Engineer: A phenylalanine at the end of a helix stands out in this site on our target, a DsrE family protein from Pseudomonadota.

Target: MGTAKTLVVLGRHDHTEAMRVAAGLTIFGHAVRLILMGGPVADTPENAVQAESLELADVEPETTVPDQGLPYLDTAALAAALATAEAVISL

Starting nanobody: QVQLQESGGGLVQPGGSLRLSCSASGSSSTPDAMGWYRQALGKQRELVANINIDGRTRYIDSVKGRFTISRDNAKNMVYLQMNSLKPEDTAVYFCNAFNFKIDGDFEYTEYWGQGTQVTVSS

Modelled complex:
């Protein structure tokens, strides 16, 4: 295995795709953080399937939206997360 | 562009076996990951299994021990051996390929096949 990378996936515009991509990236052995932004995750069948994929991949999503029952990142915590990433994708 | 073509689907009785194959054409490079998703009537498409270029695999719990994913990187093929089939495995099975690049810009590209029907019925 080559050097594992620390990756951050930002879910800004498409939460469903962000969740799916984040779960998928773990097959490569990378440490993956998924940070959901812009609003609460919609309660849809599509998102329920992607939440199951995240559980399988051991990715606990984080959020910049308060009171969602997920680990919350304020602005300073978000900046710190981005500073430690070897790569970031915004979706 | 990469095109994916599935084969090997069909009608089989409970307890039976099928082997799905998927070929990737139109690219000189080996996909970083390949996999299988399935969609049963009235349900959302879900992951079944995937495999990366180094042979690392992941399976959903409902198929562990029954299904085996494998790939032939030289031929750009991925296979799904499905044993001990159950009626709940009935679905259209889609091949998927995924390329990922983080050297410089972070990019990914994903490809899907048209699907092959698997029906498990008495």
């Amino acid at each position: 295995m080559g050097t594992a990378k620390t990756l951050v996936v930002l879910g800004r515009h498409d939460h469903t795709e962000a969740m799916r991509v984040a779960a998928g990236l773990t097959i490569f052995g990378h440490a993956v953080r998924l940070i959901l932004m812009g609003g609460p995750v919609a309660d849809t069948p599509e998102n329920a399937v992607q939440a199951e994929s995240l559980e399988l991949a051991d990715v606990e999503p984080e959020t910049t939206v308060p009171d969602q029952g997920l680990p919350y990142l304020d602005t300073a915590a978000l900046a710190a997360a981005l500073a430690t990433a070897e790569a970031v994708i915004s979706l | 562009q990469v095109q994916l073509q599935e084969s090997g689907g069909g009608l089989v009785q409970p307890g039976g076996s099928l082997r799905l194959s998927c070929s990737a054409s139109g690219s000189s490079s080996t996909p970083d990951a390949m996999g299988w998703y399935r969609q049963a009537l009235g349900k959302q498409r879900e992951l079944v299994a995937n495999i990366n270029i180094d042979g690392r695999t992941r399976y959903i719990d409902s198929v562990k021990g029954r299904f085996t994913i494998s790939r032939d990187n030289a031929k750009n093929m991925v296979y799904l051996q499905m044993n001990s089939l159950k009626p709940e495995d009935t679905a259209v099975y889609f091949c998927n390929a995924f390329n990922f690049k983080i050297d410089g810009d972070f990019e990914y590209t994903e490809y899907w096949g048209q699907g092959t029907q698997v029906t498990v019925s008495s």

Analyst: That is the target's F28, numbering each chain sequentially rather than by an antibody scheme. Every structure and binding outcome here is computed, not measured. Substituted residues are always the binder's, and the residues they touch are the target's. Each step is compared with the parent, the best design so far.

Engineer: Take I102→L + Y108→W in CDR3. I102 lies against K5, L7 and A87; Y108 hydrogen-bonds to E17 and touches V21 and I89. How do you classify the variant?

Analyst: As affinity-reducing in the prediction, with no reliable pose. Tryptophan lacks the hydroxyl that suits E17, but either substitution could be responsible.

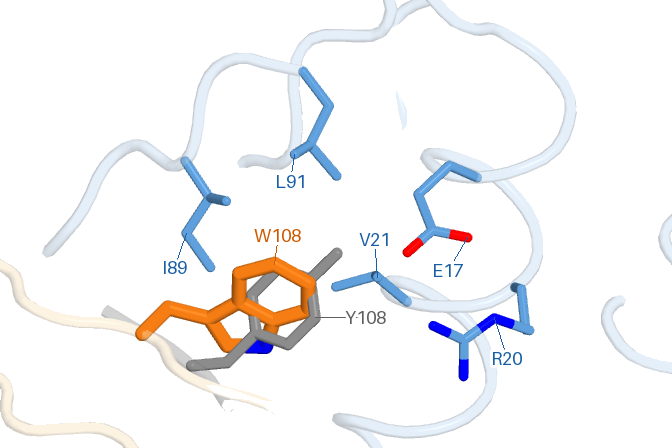
Y108→W near target E17, V21 and I89, with the old side chain gray, the new one orange and target residues blue. The close-ups each come from a single predicted structure, whose polar contacts are dashed; the description keeps to bonds found in a majority of the models.

Engineer: In CDR2, N50 and R56 touch I27, and R56 bonds to the T26 backbone. What does N50→S + R56→I do to the bound state?

Analyst: It is predicted to be greatly destabilised, with no dependable placement. Less contact around I27 is a possible cause.

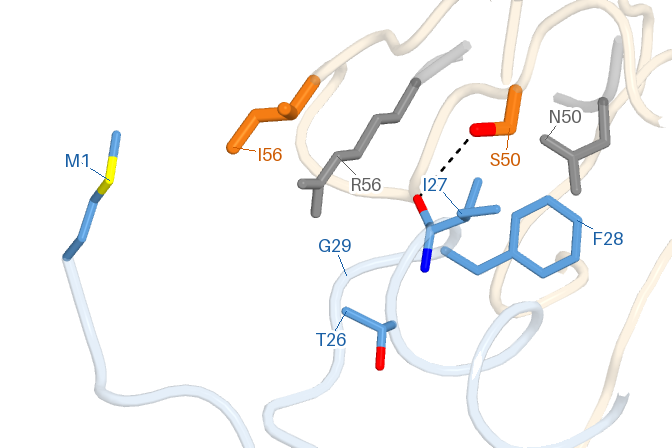
N50→S + R56→I near target T26, I27 and F28.

Engineer: Is complex formation favoured by N52→T + R56→I? N52 bonds to the I27 backbone and rests on F28.

Analyst: Favoured, in the model, and this becomes the parent. T52 touches M1, I27 and F28, while I56 only grazes I27. Binder R58 trades packing on T26 for A57, and N50 leaves I27. Threonine's methyl may suit this nonpolar patch, though its effect isn't isolated.

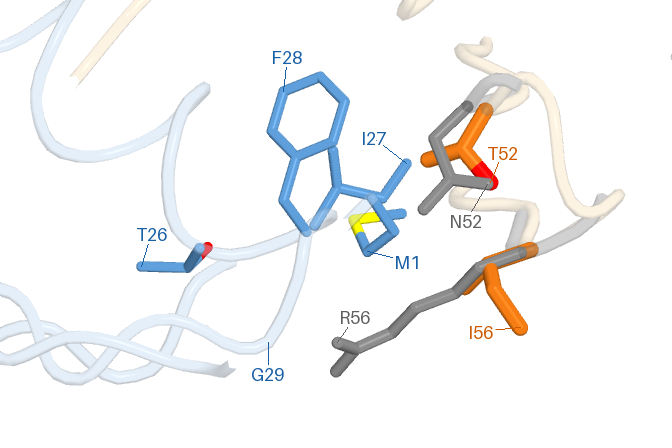
N52→T + R56→I near target M1, I27 and F28.

Engineer: Does I51→T + D54→S, also in CDR2, improve recognition? I51 brushes I27, and D54 rests on M1.

Analyst: No, predicted recognition is far worse, and no trustworthy pose emerges. Such sparse contacts don't explain it.

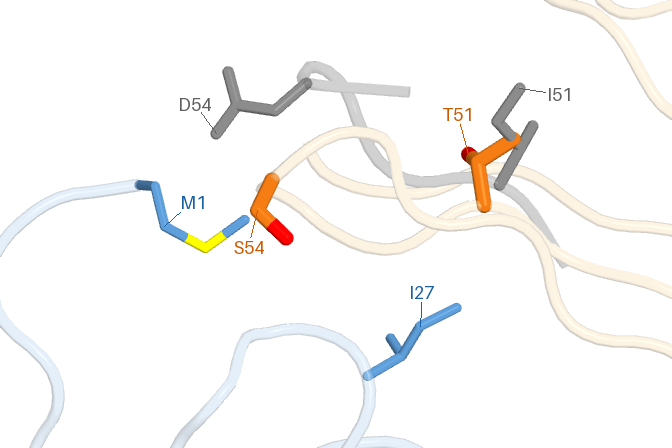
I51→T + D54→S, laid onto the parent's pose, near target M1 and I27.

Engineer: Does I56→R + Y59→S + F100→Y compromise recognition? I56 grazes I27, Y59 grazes L56, and F100 in CDR3 sits on F28.

Analyst: No, predicted recognition improves greatly, and all three carry forward. Y100 meets L25, F28 and H30, hydrogen-bonding to the histidine. R56 touches I27 and bonds to the F28 backbone; S59 still skims L56. The added hydrogen bonds may outweigh binder E46 now lying near the like-charged target E52.

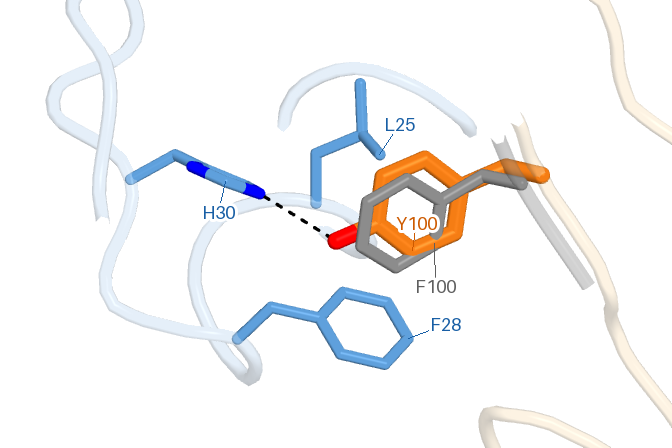
F100→Y among target L25, F28 and H30.

Engineer: How do you classify F106→I? This CDR3 ring lies on V21, L25 and I89.

Analyst: As affinity-enhancing in the prediction, so it joins the parent. I106 contacts L7, L25, A87, V88 and I89, and makes a backbone-to-backbone hydrogen bond with V88. Binder I102 gains L7 and Y108 regains I89, while R56 slips off I27. A compact, branched side chain probably lets the loop settle against the target's strand.

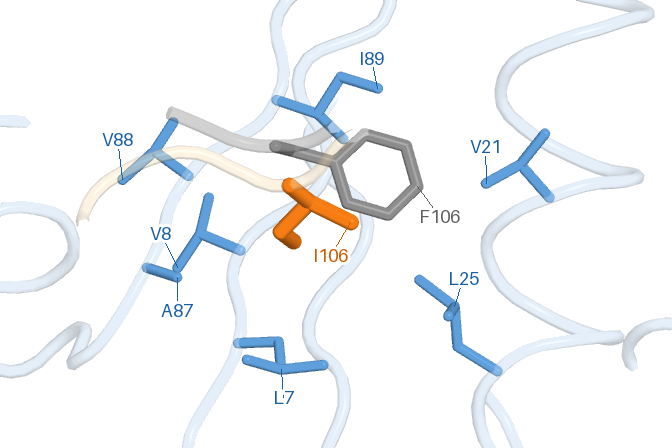
F106→I among target L7, L25, V88 and I89.

Engineer: How does Y100→S + D105→Q affect the bound state? Y100 holds L25, F28 and H30; D105 skims A87 and V88.

Analyst: The model has it strongly destabilised. S100 hardly reaches L25 or F28, Q105 stays marginal, and I106 loses its backbone bond, although I102 gains H30. The missing ring is the likelier cause.

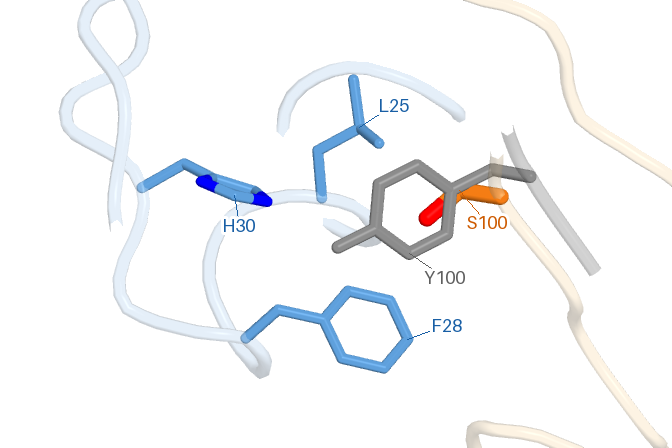
Y100→S near target L25, F28 and H30.

Engineer: Is complex formation favoured by A33→V + T52→W + I106→K? A33 in CDR1 touches F28, T52 touches I27 and F28, and I106 lies along the strand.

Analyst: Heavily disfavoured in the prediction, with no credible pose. Crowding around F28 or a charge among nonpolar residues could each account for it.

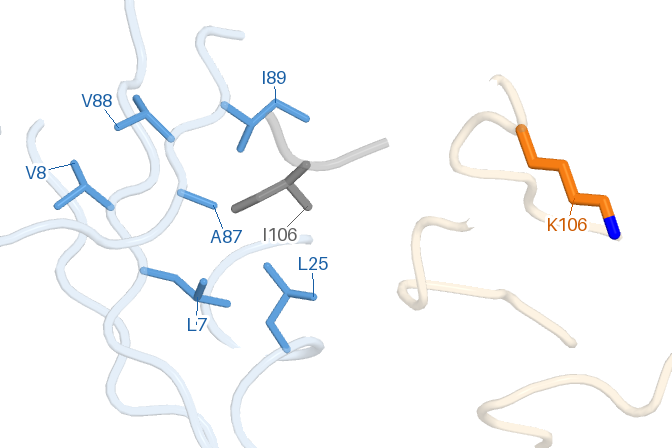
I106→K, laid onto the parent's pose, near target L7, L25 and I89.

Engineer: Does R58→N improve recognition? This CDR2 arginine bonds to T26 and the A23 backbone, and lies against I27, L56 and A57.

Analyst: No, modelled recognition worsens. N58 keeps I27 and L56 but loses A57 and the hydrogen bonds, probably because it is too short. The parent stands.

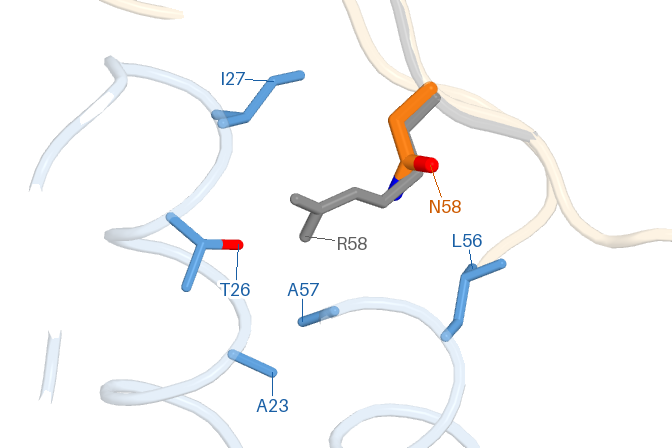
R58→N near target A23, T26, I27 and L56.

Engineer: Does Y100→F compromise recognition? The tyrosine packs against L25, F28 and H30 and bonds to H30.

Analyst: Yes, severely, in the prediction. F100 touches the same residues but cannot make that hydrogen bond. Only the hydroxyl differs, which suggests it contributed much of the earlier gain that came with Y100.

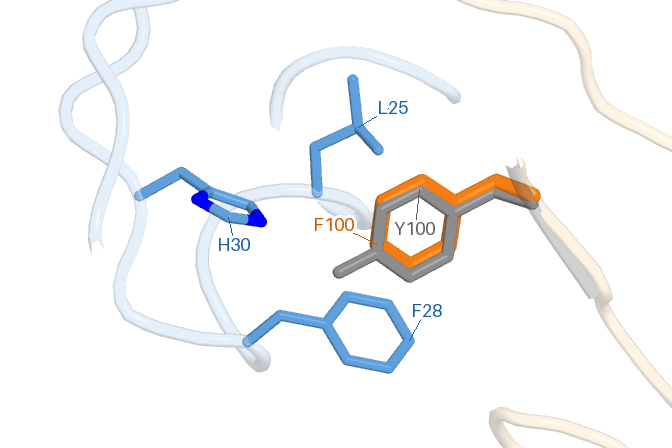
Y100→F among target L25, F28 and H30.

Engineer: How do you classify R58→L + Y100→F + I102→V? R58 bonds to A23 and T26, Y100 bonds to H30, and I102 touches K5 and L7.

Analyst: As strongly affinity-reducing in the model, which finds no settled pose. Y100→F is costly alone, and leucine cannot replace arginine's hydrogen bonds. The valine's effect can't be separated.

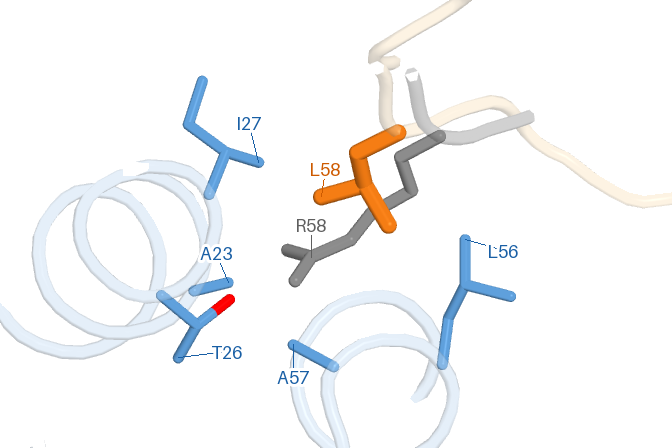
R58→L near target A23, T26 and I27.

Engineer: What happens to the bound state with R58→H + G104→A + Y108→R? R58 holds A23 and T26, G104 skims E86, A87 and V88, and Y108 bonds to E17 while touching V21, I89 and L91.

Analyst: It is predicted to be greatly destabilised, and the placement is uncertain. Histidine may lack the reach, and arginine may suit Y108's nonpolar neighbours poorly.

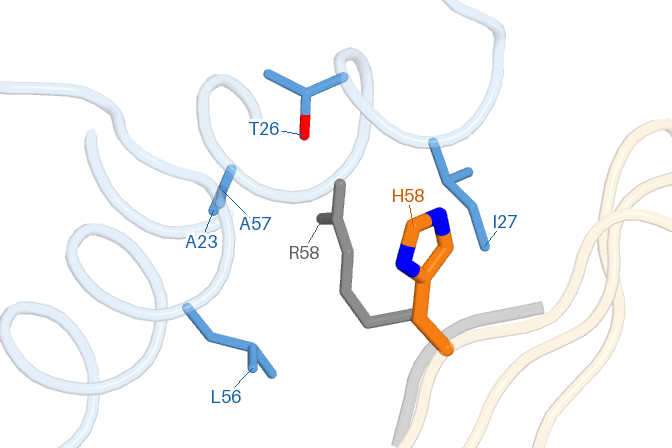
R58→H, laid onto the parent's pose, near target A23, T26 and L56.

Engineer: Is complex formation favoured by R56→V? R56 bonds to the F28 backbone.

Analyst: Predicted formation is about the same, so the parent stays. V56 loses the bond and only brushes I27, suggesting that this bond adds little.

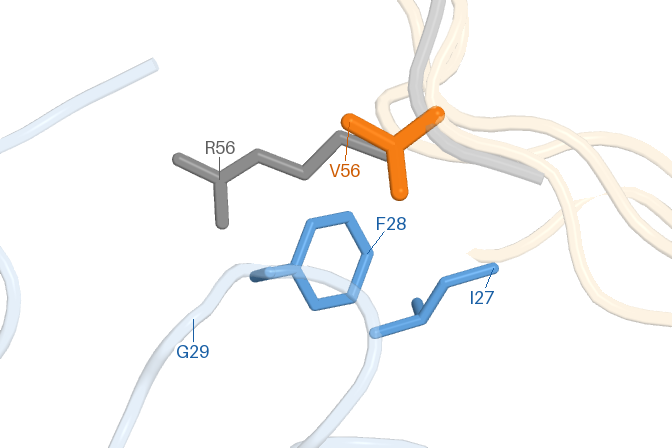
R56→V near target I27, F28 and G29.

Engineer: Does D32→W + R58→S improve recognition? D32 in CDR1 rests on F28, and R58 reaches A23 and T26.

Analyst: No, computed recognition is much worse, without a convincing pose. Serine probably falls short of arginine's partners, and tryptophan may crowd F28.

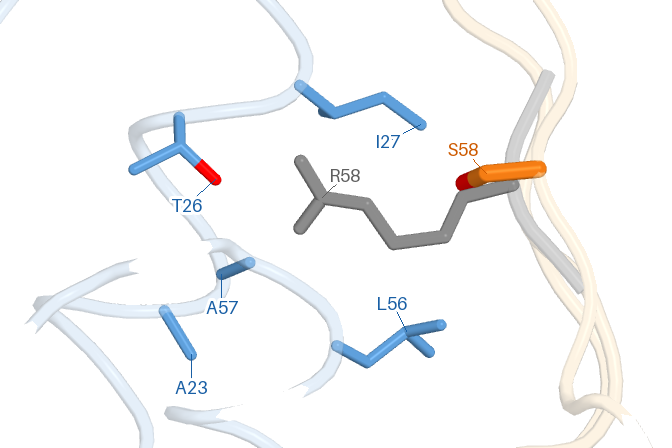
R58→S, laid onto the parent's pose, near target A23, T26 and I27.

Engineer: Does N50→V + T52→E + R58→L compromise recognition? All three touch I27, T52 also meets F28, and R58 has its hydrogen bonds.

Analyst: Yes, badly, in the prediction, and no firm pose results. A carboxylate beside I27 and F28 is a plausible burden, as is losing the arginine.

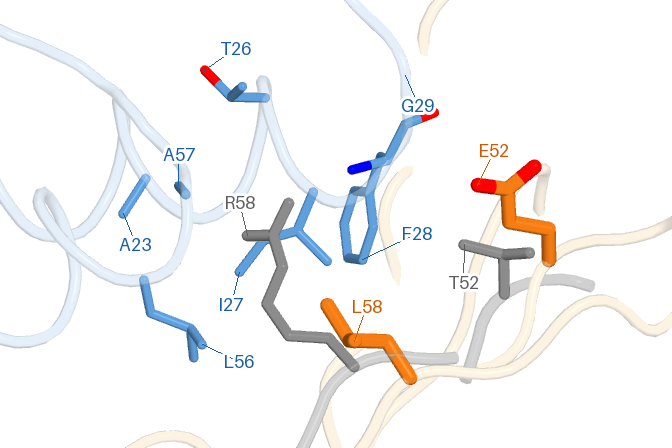
T52→E + R58→L near target T26, I27 and F28.

Engineer: How do you classify G104→S + Y108→N? G104 skims E86 through V88; Y108 spans E17, V21, I89 and L91.

Analyst: As sharply affinity-reducing in the model, with the pose unresolved. Asparagine probably cannot cover the tyrosine's patch, and the loop may need glycine's flexibility.

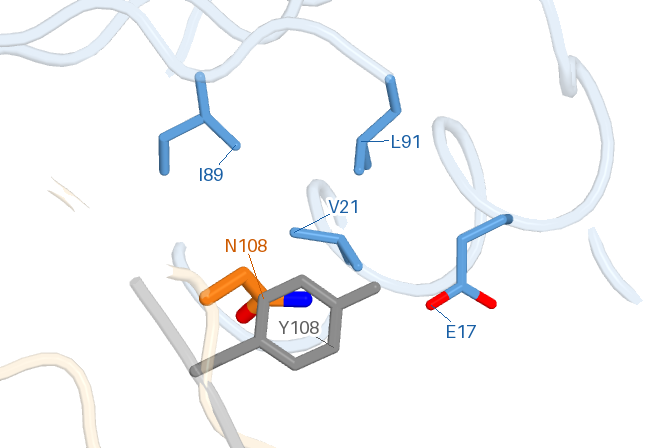
Y108→N near target E17, V21, I89 and L91.

Engineer: How does G104→Y + I106→N affect the bound state? G104 skims the strand that I106 packs against and bonds to.

Analyst: It is strongly destabilised in the prediction. Y104 finds no lasting contact and N106 keeps only A87. Binder Y100 shifts toward I89, leaving F28 and H30. The polar amide likely suits this hydrophobic patch poorly, though losing glycine may contribute.

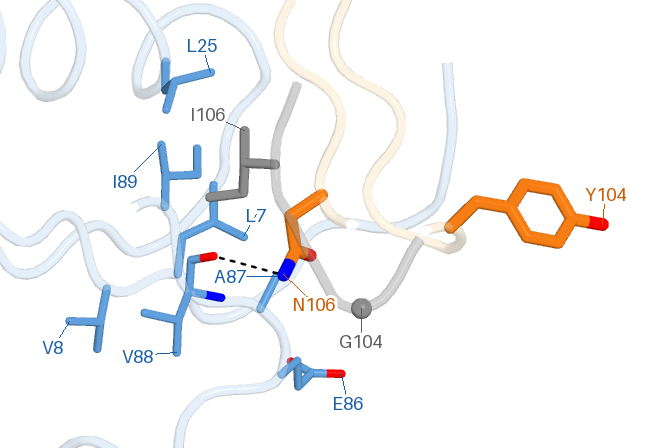
G104→Y + I106→N near target L7, A87, V88 and I89.

Engineer: Is complex formation favoured by I106→A? The isoleucine touches L7, L25 and A87 through I89, with the backbone bond to V88.

Analyst: Disfavoured, by the model. A106 keeps only I89 and loses the backbone bond, while I102 picks up A87. Alanine seems too small to hold the loop there.

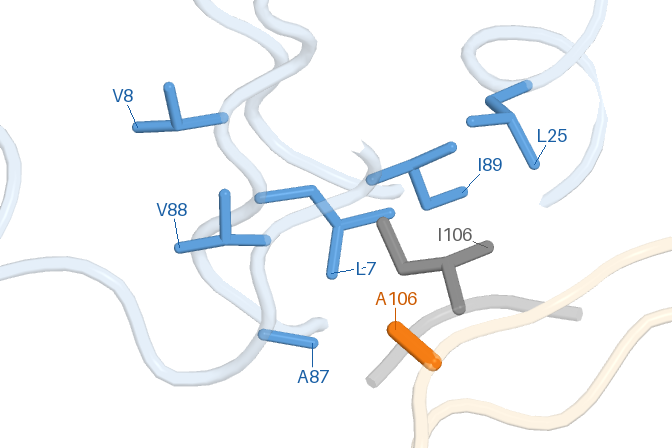
I106→A near target L7, L25, V88 and I89.

Engineer: Which design comes out best?

Analyst: The one carrying N52→T + Y59→S + F100→Y + F106→I. It is predicted to bind far better than the start, with a confidently modelled interface.

Final design: QVQLQESGGGLVQPGGSLRLSCSASGSSSTPDAMGWYRQALGKQRELVANITIDGRTRSIDSVKGRFTISRDNAKNMVYLQMNSLKPEDTAVYFCNAFNYKIDGDIEYTEYWGQGTQVTVSS

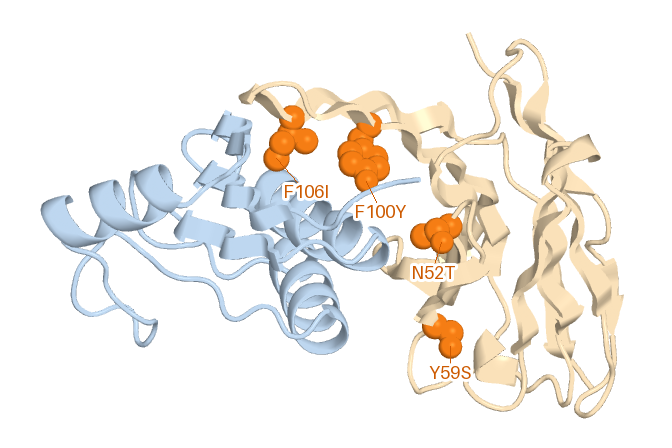
The final complex, with the target pale blue, the binder pale orange and side chains that differ from the start as orange spheres.

Engineer: What does this target want from a binder?

Analyst: The predictions favour tyrosine at binder position 100, bonding to target H30; a branched hydrophobic residue at 106, against target L7, L25 and I89; and arginine at 58, reaching target A23 and T26. Position 56 accepts valine as well as arginine.

The evidence is weaker for keeping binder G104, Y108, and modest side chains at 32, 33 and 52 around target F28, since these change only in combinations. Binder F98 on target L25 and F28, and binder E110's salt bridge to target R20, persist but are untested.

The predictions argue against removing the hydroxyl at 100, shortening 58 or shrinking 106 to alanine, and, less directly, against polar residues at 106 and extra bulk or charge at 52.